# Antibody Fv variants against bacterial OsmC

Target, osmotically inducible protein OsmC (residues unprefixed): MSTEIEVSFPGNLKVEAKIGEFIIPTDQPEKSGGDGSAPTPFNLFAASIVTCAGFFAIKFCRTRDIATDGMKLKMNYDWDKETKRYAKMTMQLTLPDNFPAKYQTPLLRALDQCLVMEHIHNPPEFETSIVSS

Starting Fv (heavy chain H: and light chain L:, each numbered sequentially): VH: DVQLQESGPSLVKPSQTLSLTCSVTGDSDGFFRWSWIRKFPGNRLEYMGYVSFNGMSNYNPSLKSRISITRDTSKNQYYLDLNSVTTEDTATYYCANLIDGYWGQGTLVTVSA VL: DIVLTQSPATLSVTPGNSVSLSCRASQSARNYLHWYQQKSHESPRLLIKANTELESGIPSRFSGSGSGTDFTLSINSVETEDFGMYFCQQERYITVTFGGGTKLEIK

All structures here are predictions, and every outcome is computed from the modelled interface rather than measured.

## H:G30H

H:G30H is predicted to impair binding severely. In the starting design, H:Gly30 in CDR-H1 only grazes Thr63 and Arg64. With histidine there, the model settles on no reliable pose, so contacts cannot explain the loss.

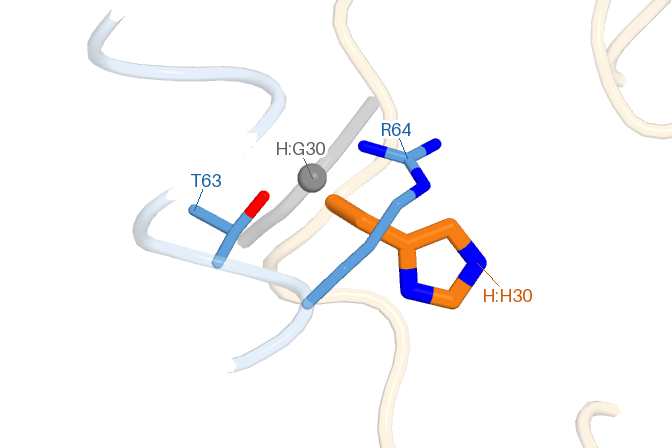
H:G30H near Thr63 and Arg64, with the old side chain gray, the new one orange and target residues blue. Throughout, dashed lines are the polar contacts of just the one model drawn; the discussion ignores those that don't recur across predictions.

## L:S56F

L:S56F outperforms the starting design in silico and becomes the current lead. The CDR-L2 serine has no consistent target contact, whereas phenylalanine rests against Lys102. The ring plausibly covers the hydrocarbon part of that lysine, outweighing the lost contact between L:Ala50 and Thr105.

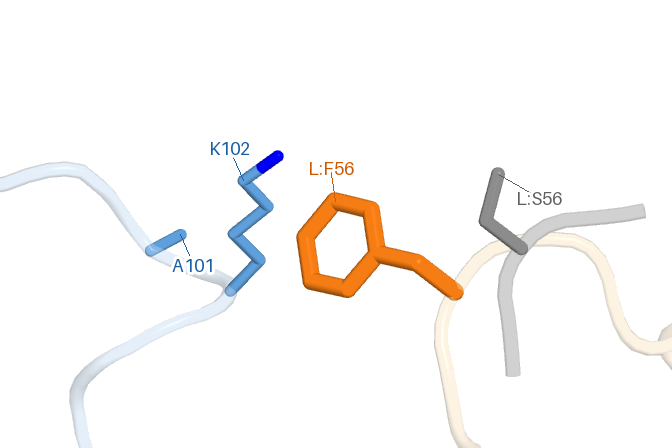
L:S56F with Ala101 and Lys102.

## H:F32N

H:F32N is expected to reduce affinity sharply. H:Phe32 in CDR-H1 nestles among Phe56, Lys59, Phe60 and Ala110, a largely nonpolar patch on the target's helices. Asparagine keeps Phe56 and reaches Gln113 but loses the rest. A small polar amide probably cannot fill the space the ring occupies.

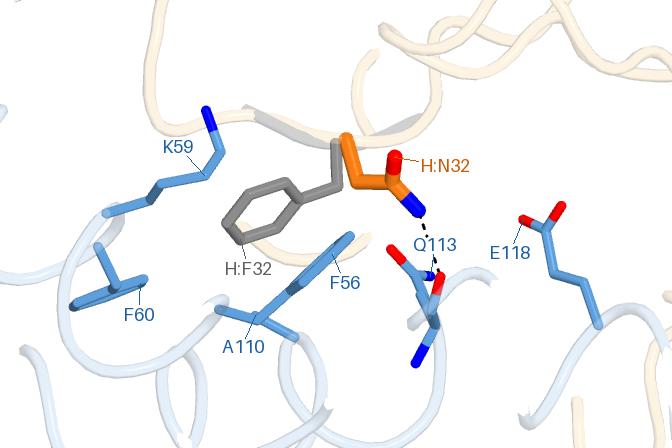
H:F32N with Phe56, Lys59, Phe60 and Ala110.

## H:G30A

H:G30A underperforms the current lead in silico. In this lead, the H:Gly30 backbone hydrogen-bonds to Thr63 and Arg64, and alanine keeps only the Arg64 bond. H:Leu98 gains a backbone bond to Arg109, but H:Asn54 leaves Leu115 and H:Met56 leaves Asn122, suggesting a shift that extends beyond CDR-H1.

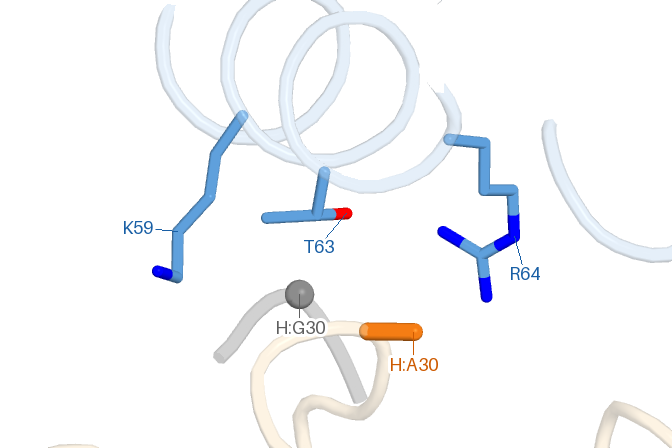
H:G30A with Lys59, Thr63 and Arg64.

## H:F53I

H:F53I is predicted to improve binding and is carried forward. In CDR-H2, phenylalanine lies against Phe55, Phe56 and Lys59, while isoleucine touches only Phe56. H:Ile99 also loses Ala110. The smaller branched side chain may fit more comfortably, but the contacts alone do not account for the gain.

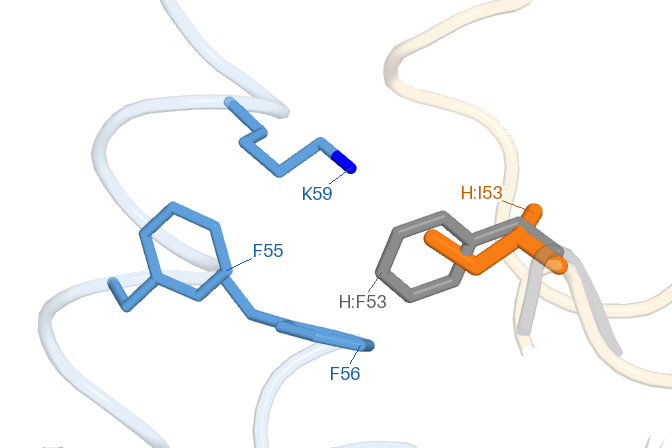
H:F53I with Phe55, Phe56 and Lys59.

## H:N54F + L:Y32F

Together, H:N54F + L:Y32F are expected to enhance affinity, and both join the current lead. In CDR-H2, H:Phe54 keeps the asparagine's contact with Leu115 and adds Phe56. In CDR-L1, L:Phe32 meets Leu108 and Arg109, where the previous lead's tyrosine has no stable contact.

Elsewhere, H:Ile99 regains Ala110, and Asp112 acquires a salt bridge from L:Arg30 and packing from L:Tyr93. Both substitutions bring less polar side chains to nonpolar surface, which may help, but neither can be credited separately.

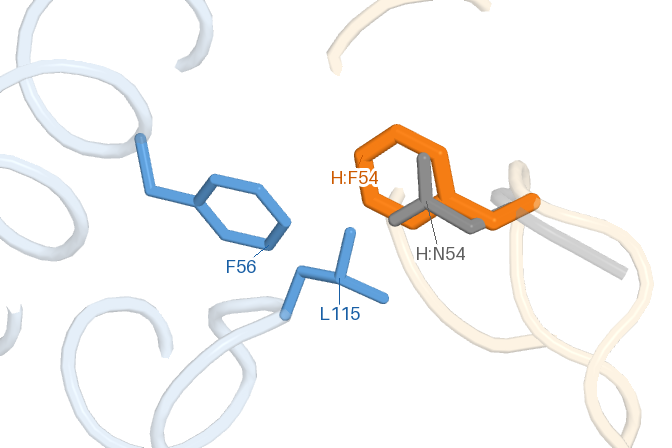
H:N54F with Phe56 and Leu115.

## H:G30R

H:G30R leaves predicted binding about the same and is not adopted. Glycine's backbone bonds to Thr63 and Arg64 give way to packing against Arg64, which brings like charges together. H:Asp29 loses its Lys59 salt bridge and H:Phe31 leaves Thr63 and Arg64, while H:Ile53 gains Phe56 and Lys59. These changes may offset one another. Since arginine is tolerated in this lead, size alone does not explain the histidine and alanine results.

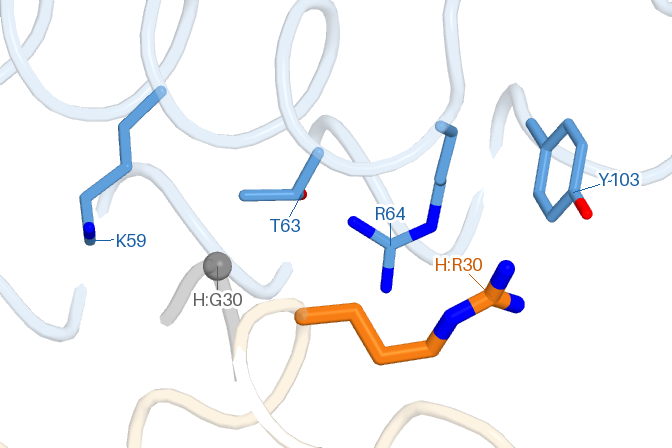
H:G30R with Lys59, Thr63, Arg64 and Tyr103.

## H:D29L

H:D29L is expected to reduce affinity. The CDR-H1 aspartate forms a salt bridge with Lys59, whereas uncharged leucine merely brushes Thr63. H:Gly30 also loses its bond to Thr63, and H:Phe31 its packing against Thr63 and Arg64, although H:Ile53 picks up Lys59. The charge pair may help hold this loop against the helix.

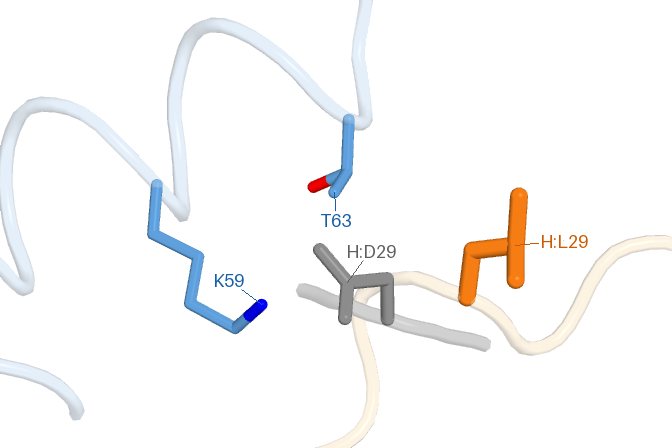
H:D29L with Lys59 and Thr63.

## L:R92Y

L:R92Y performs on a par with the current lead in silico and is set aside. The CDR-L3 arginine makes no lasting target contact, and tyrosine only skims His121, apparently too lightly to matter.

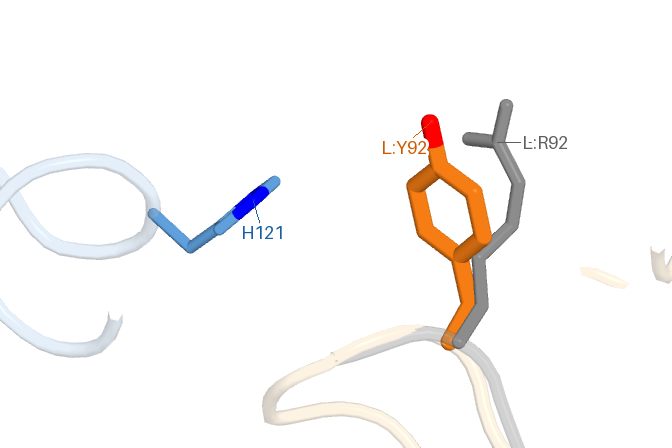
L:R92Y with His121.

## L:T52S

Expected affinity is essentially unchanged by L:T52S, and the lead stays. Neither threonine nor serine engages the target consistently from this CDR-L2 position. The backbone bond from H:Leu98 to Arg109 disappears without an evident cost.

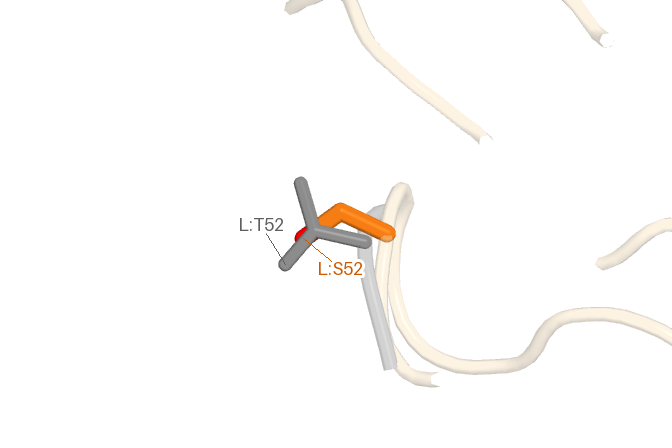
L:T52S, with no target residue close enough to be drawn.

## H:F32W

H:F32W underperforms the current lead by a wide margin in silico. Tryptophan retains phenylalanine's contacts with Phe56, Phe60 and Ala110 but loses Lys59. Next door, H:Gly30 loses its bonds to Thr63 and Arg64, and H:Phe31 leaves Thr63. The larger ring probably displaces the loop. Together with the asparagine variant, this suggests a site that demands both nonpolar character and the right size.

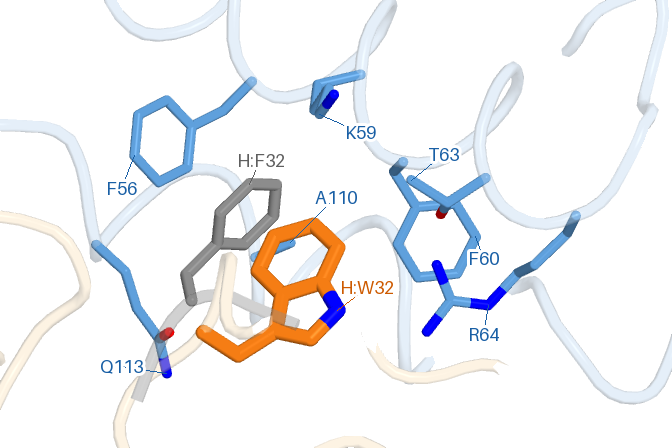
H:F32W with Phe56, Lys59, Phe60, Thr63, Arg64 and Ala110.

## L:Y93Q

L:Y93Q is predicted to impair binding. The CDR-L3 tyrosine spans Asp112, Met117 and His121, but glutamine holds none of them. The L:Arg30 salt bridge to Asp112 also goes, as does packing of L:Phe32 against Arg109 and H:Ile99 against Ala110. The broad ring may steady neighboring loops as well as covering target surface.

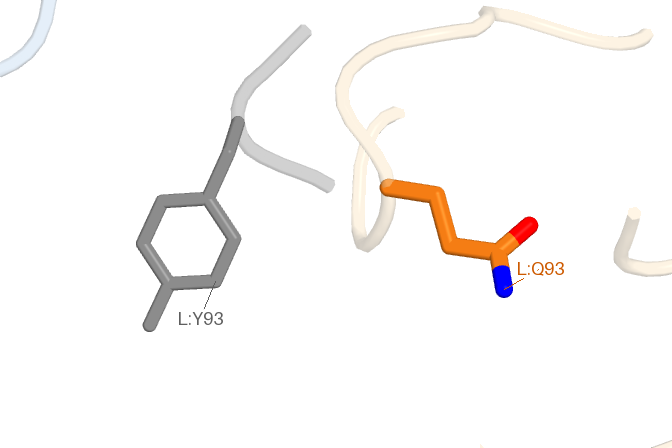
L:Y93Q, with the old binder laid onto the new pose and no target residue close enough to be drawn.

## H:F31Y

H:F31Y has no appreciable effect on predicted binding and is not kept. Both rings lie against Thr63 and Arg64 from CDR-H1, so the added hydroxyl appears to be accommodated without contributing.

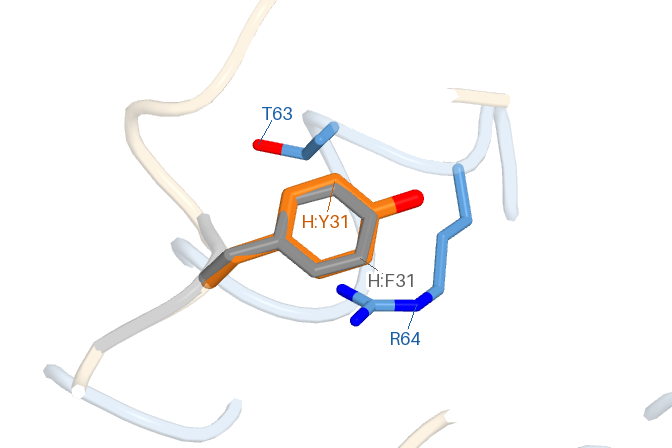
H:F31Y with Thr63 and Arg64.

## H:D100Y

H:D100Y is expected to reduce affinity greatly. The CDR-H3 aspartate forms a salt bridge with Arg64. Tyrosine instead hydrogen-bonds to Arg64 and contacts it along with Phe60, Tyr103 and Pro106, while H:Met56 gains Asn122. However, H:Asp29 loses its Lys59 salt bridge, and both H:Gly30 and H:Phe31 leave Thr63. The wider packing seems a poor trade for the lost charge pairs and a disturbed CDR-H1.

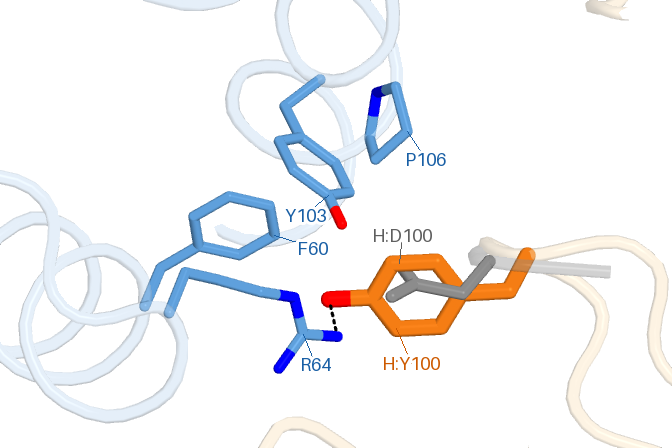
H:D100Y with Phe60, Arg64, Tyr103 and Pro106.

## H:I99V

In silico, H:I99V roughly matches the current lead, which keeps isoleucine. The shorter CDR-H3 side chain retains Pro106 and Arg109 but no longer reaches Ala110 or Gln113, suggesting that those further contacts add little.

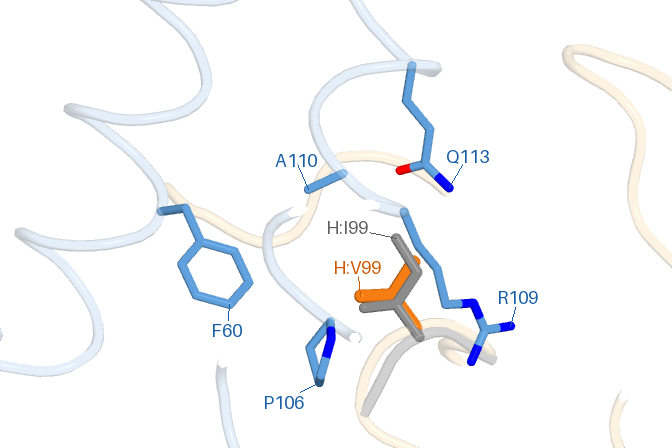
H:I99V with Pro106, Arg109, Ala110 and Gln113.

## H:Y50W + L:I94M

H:Y50W + L:I94M is predicted to impair binding substantially. In CDR-H2, tryptophan still lies against Glu118 but lacks tyrosine's hydrogen bond to it. In CDR-L3, methionine extends isoleucine's His121 contact to Glu118 and Asn122. Meanwhile, L:Arg30 and L:Tyr93 lose Asp112, and H:Ile99 loses Ala110. The missing hydrogen bond or crowding around Glu118 could be responsible, but the substitutions' effects cannot be separated.

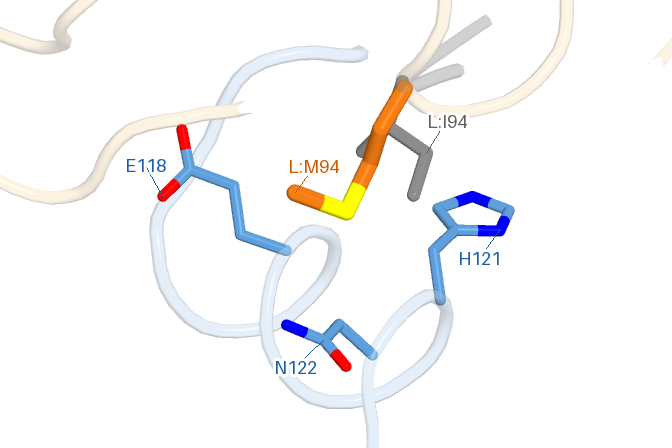
L:I94M with Glu118, His121 and Asn122.

## L:Y93N

L:Y93N underperforms in silico and is dropped. Asparagine keeps tyrosine's contact with His121 but not those with Asp112 or Met117. As with glutamine, L:Arg30 loses Asp112 and L:Phe32 loses Arg109, supporting the inference that an amide cannot replace the ring here.

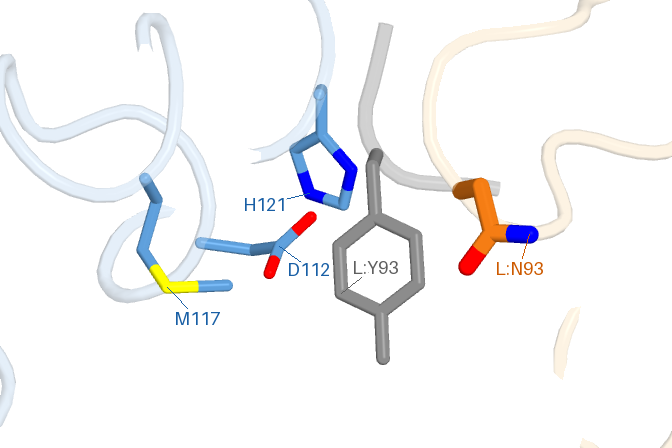
L:Y93N with Asp112, Met117 and His121.

## The final design and what OsmC favors

The best design carries H:F53I + H:N54F + L:Y32F + L:S56F. It far outperforms the starting Fv in silico, although confidence in its modelled interface is only moderate.

Final Fv: VH: DVQLQESGPSLVKPSQTLSLTCSVTGDSDGFFRWSWIRKFPGNRLEYMGYVSIFGMSNYNPSLKSRISITRDTSKNQYYLDLNSVTTEDTATYYCANLIDGYWGQGTLVTVSA VL: DIVLTQSPATLSVTPGNSVSLSCRASQSARNFLHWYQQKSHESPRLLIKANTELEFGIPSRFSGSGSGTDFTLSINSVETEDFGMYFCQQERYITVTFGGGTKLEIK

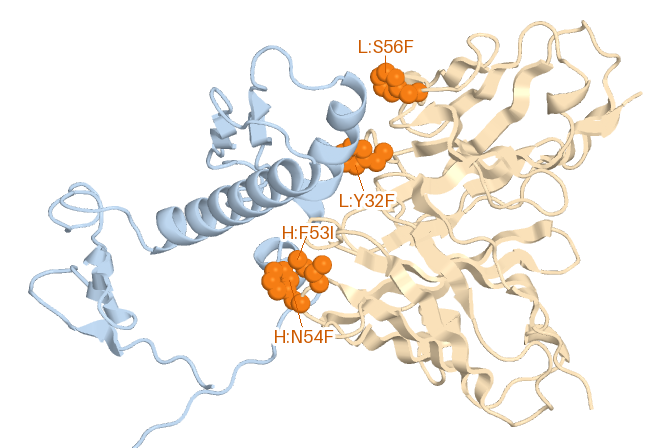
The final complex, with the target pale blue, the binder pale orange and side chains that differ from the start as orange spheres.

The predictions favor well-fitted nonpolar side chains on this mostly helical site. H:Phe32 suits the patch formed by Phe56, Lys59, Phe60 and Ala110, and L:Tyr93 suits Asp112, Met117 and His121. Phenylalanine is also favored at L:56, against Lys102, and isoleucine over phenylalanine at H:53. H:Phe54 against Phe56 and Leu115 and L:Phe32 against Leu108 and Arg109 are supported only as a pair.

The models also favor complementary charges, with H:Asp29 facing Lys59 and H:Asp100 facing Arg64. Salt bridges from H:Arg33 to Glu118, L:Glu91 to Arg109 and L:Arg30 to Asp112 accompany these, though no variant substitutes them. No tested replacement improves on H:Gly30, whose backbone bonds to Thr63 and Arg64. The substitutions tried at H:31, H:99, L:52 and L:92 make little computed difference.

The predictions argue against asparagine or tryptophan at H:32, amides at L:93, histidine or alanine at H:30, and H:Y50W combined with L:I94M. They also disfavor trading either tested aspartate for a bulkier uncharged residue, even when it touches more of the target.